Biochemist: Which surface of our target, a bacterial polymerase beta nucleotidyltransferase domain-containing protein, does this antibody Fv cover?

Target: MATVPDPVNYSVQRFLAALRQRVQTAYLYGSQVRGTATEWSDIDVAVVSLDFSADLFEERLRLMRLAAQIDDRIEPHPFTPEDFNDTDPLVSEIRRTGVRIA

Starting design: VH: QVQLVQSGAEVKKPGASVKVSCRASGYKRRIKFASWVRQAPGQGLEWMGWIERGSGYKDYSQKLQGRVTMTTDTSTNTVYMELRTLQSDDTAVYYCARLVVEEIGDRAILSIAVWGQGTTVTVSS VL: DVVMTQSPLSLPVTLGQPASISCRSSQSLQHSDGYSSLNWFQQGPGQSPRRLIYKVSNRASGVPDRFSGSGSGTDFTLKISRVEAEDVGVYYCMQSLHDSATFGGGTKVEIK

Structural biologist: It covers a helix exposing hydrophobic F57, L61 and M64 among charged residues, and an acidic patch around D42, D72 and E75, beside W40. Binder residues are labelled HC (heavy chain) or LC (light chain); the rest are the target's. Numbering runs sequentially along each chain, without an antibody scheme. Every structure and outcome here is computationally predicted rather than measured.

Biochemist: We begin with HC R53->S. The arginine salt-bridges D42 and hydrogen-bonds to W40's backbone. Might the variant be expected to bind better, or more poorly?

Structural biologist: Poorer binding is expected. Serine only grazes E75, and HC K32 stops packing there. Losing a long, positive side chain beside D42 probably hurts.

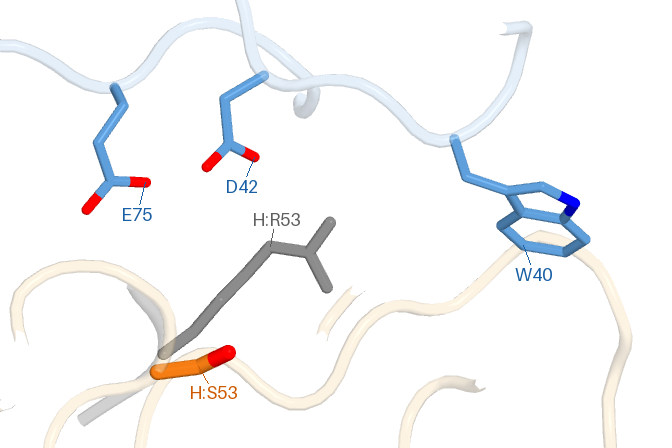
HC R53->S near target W40, D42 and E75, with the old side chain gray, the new orange and target residues blue. In every panel, a dashed line is a polar contact in that particular model; the text counts only contacts that most of the models share.

Biochemist: Next is HC R30->Y/V101->F/I109->Q. The arginine bonds to the E39, W40 and S41 backbone, pairs with D42 and touches R73; valine contacts L61 and R65; isoleucine grazes L61. Better, worse or tie?

Structural biologist: Predicted far worse, with no reliable placement on the target. The aromatics may be too bulky, but no mutation is isolated.

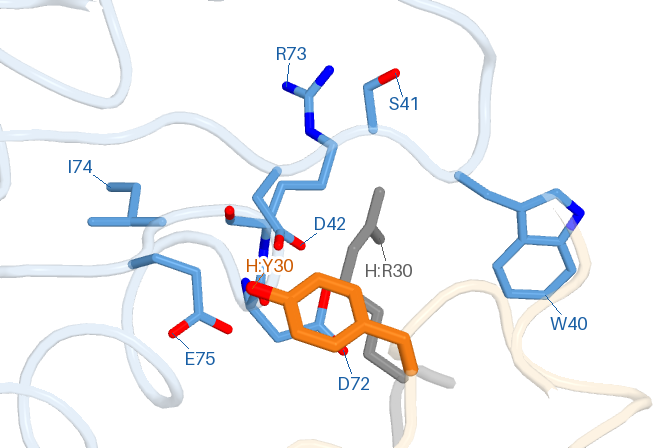
HC R30->Y, overlaid on the earlier design's pose, near target W40, D42 and R73.

Biochemist: In HC K28->T/R30->F/LC S96->N, that same arginine changes, along with a lysine contacting E39 and W40 and a serine without steady contacts. How would you describe the impact?

Structural biologist: Negative, the predictions say. Phenylalanine rests against W40, D72 and R73, while threonine and asparagine make no lasting contact. The lost salt bridges to E39 and D42 may outweigh that packing.

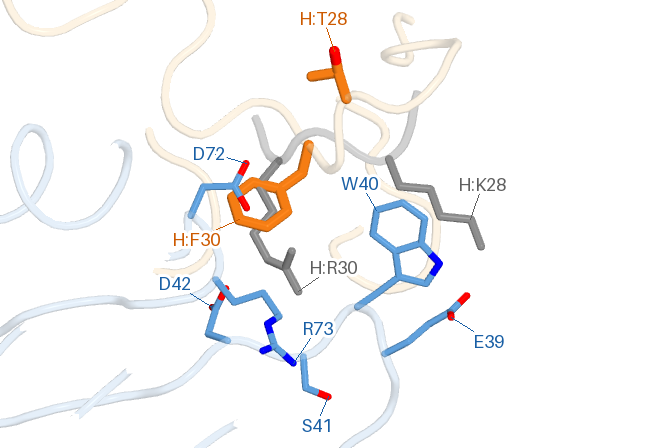
HC K28->T/R30->F near target E39, W40, D42, D72 and R73.

Biochemist: HC R30->I/G54->K/LC S37->V replaces that arginine too, plus two residues without steady contacts. Improvement or liability?

Structural biologist: A predicted improvement, and it becomes the working design. Isoleucine lies against W40, D72 and R73, its backbone bonding to D72. Lysine salt-bridges D42 and D44, while valine makes no steady contact. HC R29 and HC R53 gain bridges to D72 and E75 respectively, though some packing elsewhere disappears. Extra positive charge plausibly suits the acidic patch, but the mutations' contributions can't be separated.

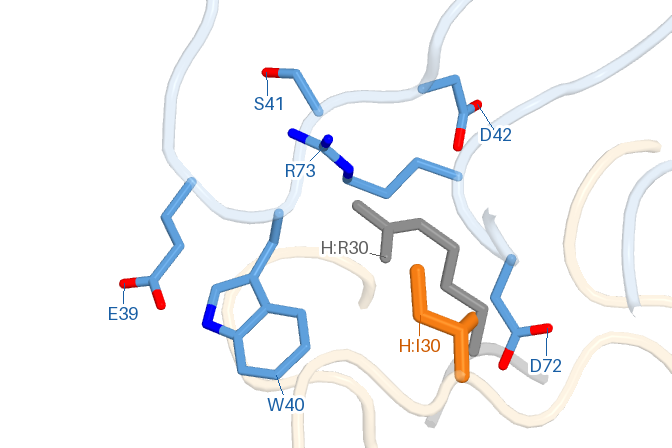
HC R30->I near target W40, D42, D72 and R73.

Biochemist: Now HC I30->L/F33->R/K54->P. Isoleucine and lysine hold those contacts, and phenylalanine covers L61 and M64. Which binds more strongly, the variant or the working design?

Structural biologist: The working design, by a wide predicted margin. The variant finds no convincing pose. Charge against the hydrophobic helix face, lost salt bridges or a proline-distorted loop could each contribute.

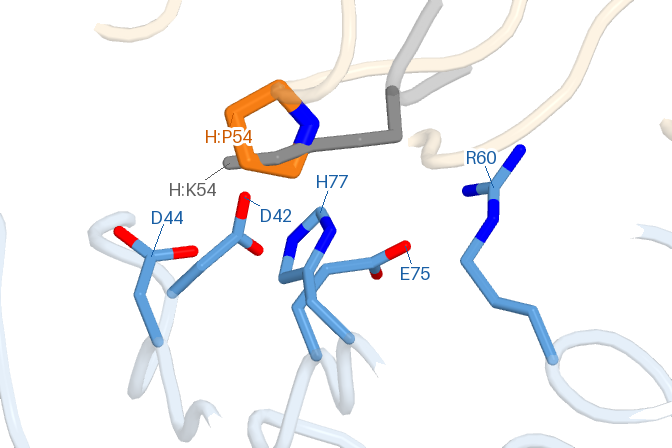
HC K54->P near target D42, D44 and E75.

Biochemist: What about HC I30->V alone, where isoleucine meets W40, D72 and R73? Might binding be expected to change?

Structural biologist: Yes, poorer binding is expected. Valine keeps D72 and R73 but misses W40, and HC K54 stops packing against D42. The smaller side chain may fill this site less well.

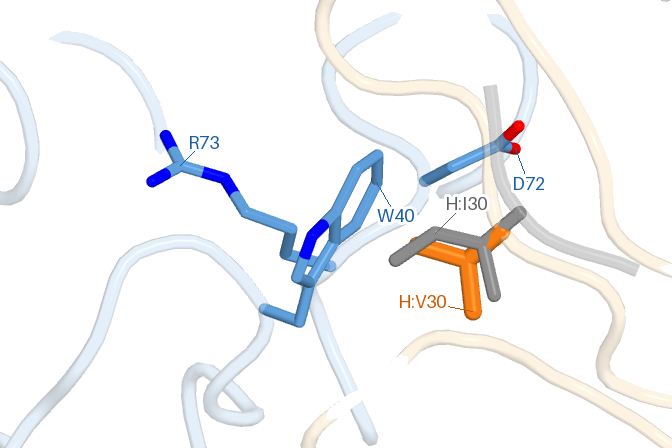
HC I30->V near target W40, D72 and R73.

Biochemist: Take HC R29->L/K54->E/A108->K. Arginine pairs with D72, and lysine with D42 and D44; alanine touches L61, its backbone bonding to E58. Tag it better, worse or tie.

Structural biologist: Much worse, as modelled, and no dependable pose emerges. Glutamate could repel the aspartates, and the new lysine could crowd the helix, though neither can be singled out.

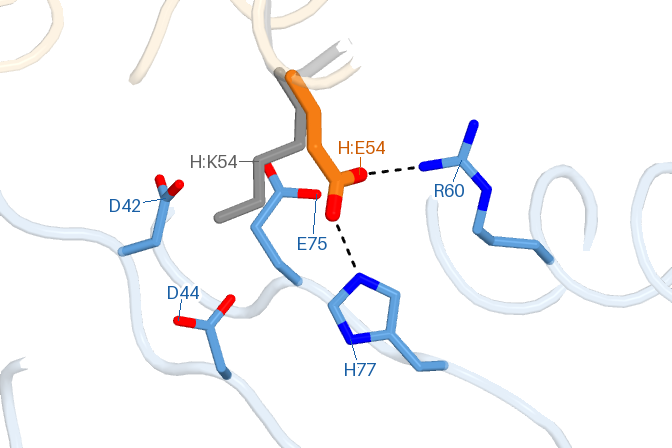
HC K54->E near target D42, D44 and E75.

Biochemist: The next step, HC E52->D, shortens an acid that salt-bridges R60. What is the impact?

Structural biologist: Positive, according to the predictions, so it is carried forward. Aspartate keeps the bridge. HC K32 regains packing against E75, as does HC L110 against L61, and HC K28 is no longer near like-charged R73, although HC I30 loses its W40 and D72 packing. The shorter link may let neighbouring loops settle more favorably.

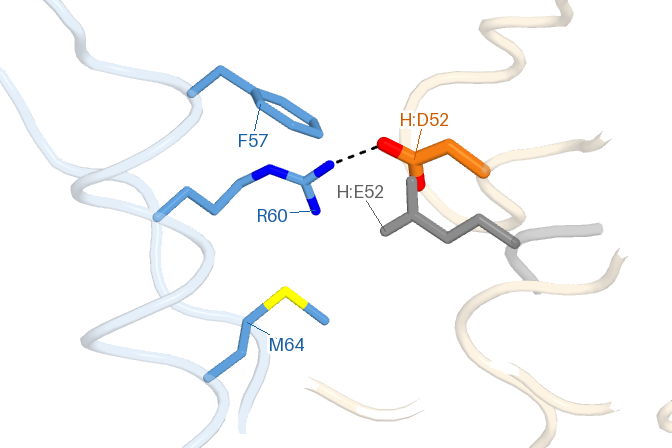
HC E52->D near target F57, R60 and M64.

Biochemist: Consider HC I30->V/S55->V/V101->T. Isoleucine now touches R73, serine has no steady partner, and valine contacts L61 and R65, with a backbone bond to R65. Does this help, or is it a liability?

Structural biologist: A predicted liability. HC V30 meets W40, HC V55 meets R60, and threonine preserves the old contacts. However, HC K32 loses D72 packing and HC A108 its bond to E58, suggesting that the combination shifts the fit.

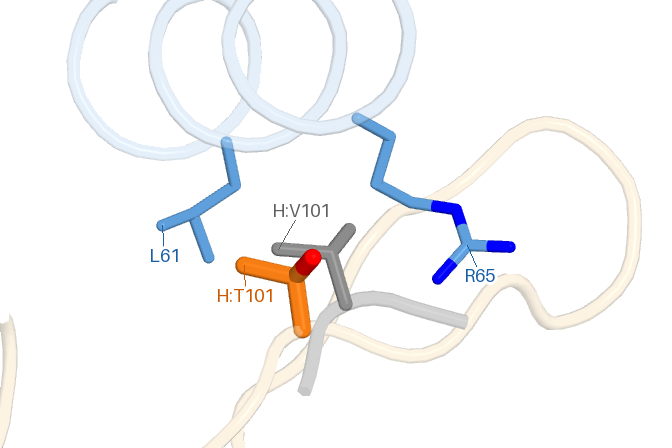
HC V101->T near target L61 and R65.

Biochemist: In HC R29->L/R53->K/D106->H, the first arginine leans on W40, the second bridges D42 and E75, and aspartate's backbone bonds to R62. How does it rank against the working design?

Structural biologist: The working design is predicted to bind more strongly. Histidine retains the backbone bond, leucine merely brushes D72, and lysine finds no steady partner. The missing bridges are a plausible cause, though not an isolated one.

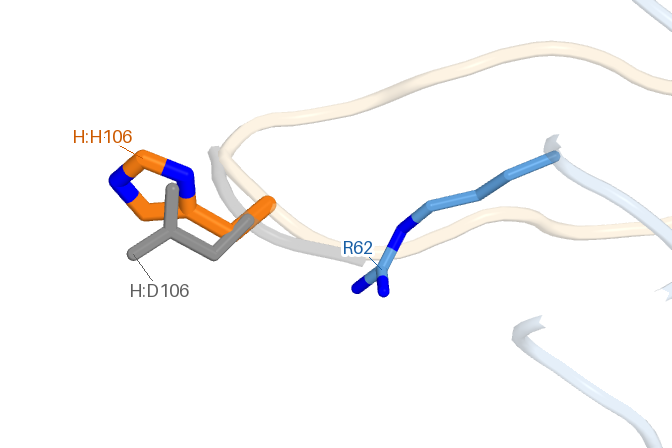
HC D106->H near target R62.

Biochemist: HC V101->M changes only the valine against L61 and R65. Would you expect poorer, similar or better binding?

Structural biologist: Far poorer binding is expected. Methionine adds M64 but loses the backbone bond to R65. Other residues gain packing against F57, while HC I30 and HC K32 lose theirs around D72, R73 and E75. The longer side chain may tilt the binder away from that patch.

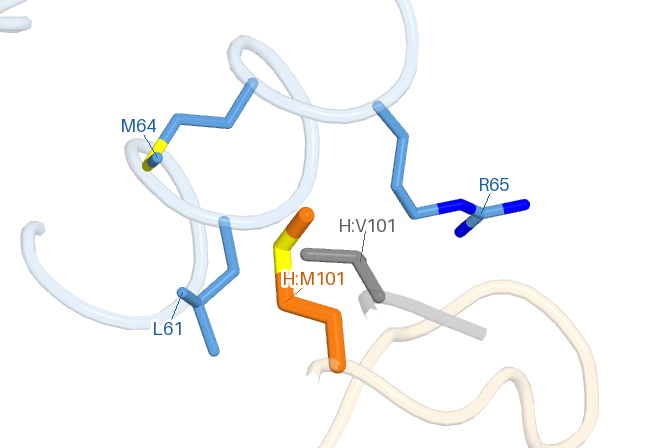
HC V101->M near target L61, M64 and R65.

Biochemist: With HC K54->R, the original lysine bridges D42 and D44 and lies against E75. Better, worse or tie?

Structural biologist: Far worse in the predictions. Arginine keeps the same partners, so the contacts don't explain it.

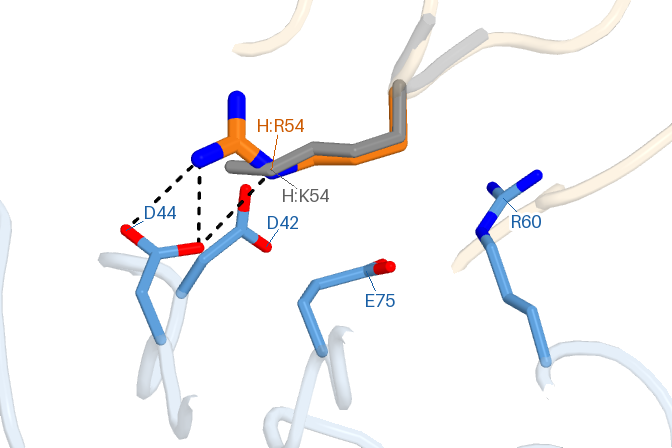
HC K54->R near target D42, D44 and E75.

Biochemist: HC R53->S returns, with the arginine now bridging D42 and E75. How would you describe its impact here?

Structural biologist: It is computed to be strongly negative. Serine holds no steady contact, HC I30 loses R73, and HC K32 loses D72 packing. The arginine probably helps anchor this whole region.

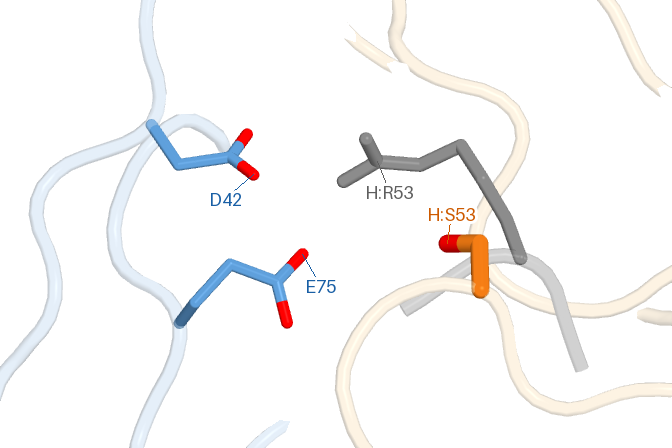
HC R53->S near target D42 and E75.

Biochemist: HC S55->T alters a serine with no steady partner. Improvement or liability?

Structural biologist: Neither; predicted binding is about the same, and the working design stays. Threonine skims R60 and HC I30 regains W40. This position seems peripheral enough to accept an extra methyl group.

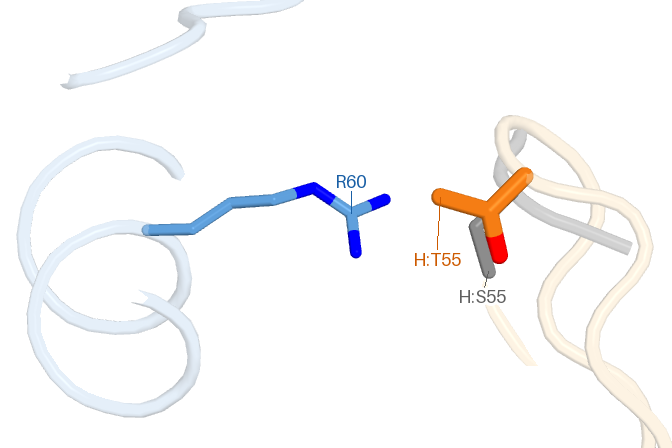
HC S55->T near target R60.

Biochemist: Now HC K32->R. The lysine sits against M64, salt-bridges D72 and E75, and bonds to D72's backbone. Which ranks higher, variant or working design?

Structural biologist: The working design is predicted to bind far more strongly. The variant cannot be placed with confidence; perhaps arginine's broader head doesn't fit where lysine's compact amine does.

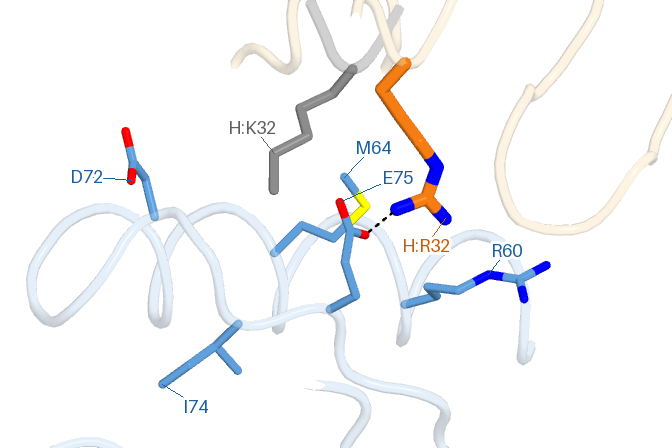
HC K32->R near target M64, D72 and E75.

Biochemist: Which design is best overall?

Structural biologist: The one carrying HC R30->I/E52->D/G54->K/LC S37->V. It is predicted to bind far better than the start, with a confidently modelled interface.

Final design: VH: QVQLVQSGAEVKKPGASVKVSCRASGYKRIIKFASWVRQAPGQGLEWMGWIDRKSGYKDYSQKLQGRVTMTTDTSTNTVYMELRTLQSDDTAVYYCARLVVEEIGDRAILSIAVWGQGTTVTVSS VL: DVVMTQSPLSLPVTLGQPASISCRSSQSLQHSDGYSVLNWFQQGPGQSPRRLIYKVSNRASGVPDRFSGSGSGTDFTLKISRVEAEDVGVYYCMQSLHDSATFGGGTKVEIK

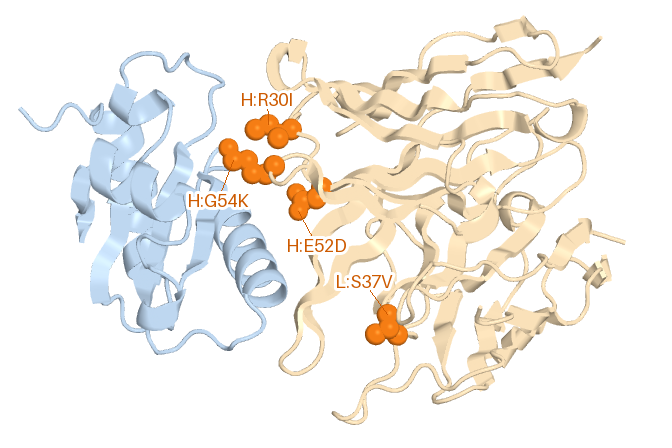
The final complex, with the target pale blue, the binder pale orange and side chains that differ from the start as orange spheres.

Biochemist: So what does this target want from a binder?

Structural biologist: The predictions favor heavy-chain loops that bring positive charge to the acidic patch: lysine at HC 32 for D72 and E75, arginine at HC 53 for D42 and E75, and lysine at HC 54 for D42 and D44. Nearby, they prefer isoleucine to valine at HC 30.

Along the helix, they favor a short acid at HC 52 for R60 and compact valine at HC 101. HC F33, HC W50, HC A108 and HC L110 cover the hydrophobic face, while backbone bonds reach E58, R62 and R65, although those four side chains are never varied alone.

They argue against stripping charge from the residues anchoring the acidic patch, or lengthening HC 101. They also caution against treating lysine and arginine as interchangeable: at HC 32 and HC 54, the same charge in a different shape sharply weakens predicted binding.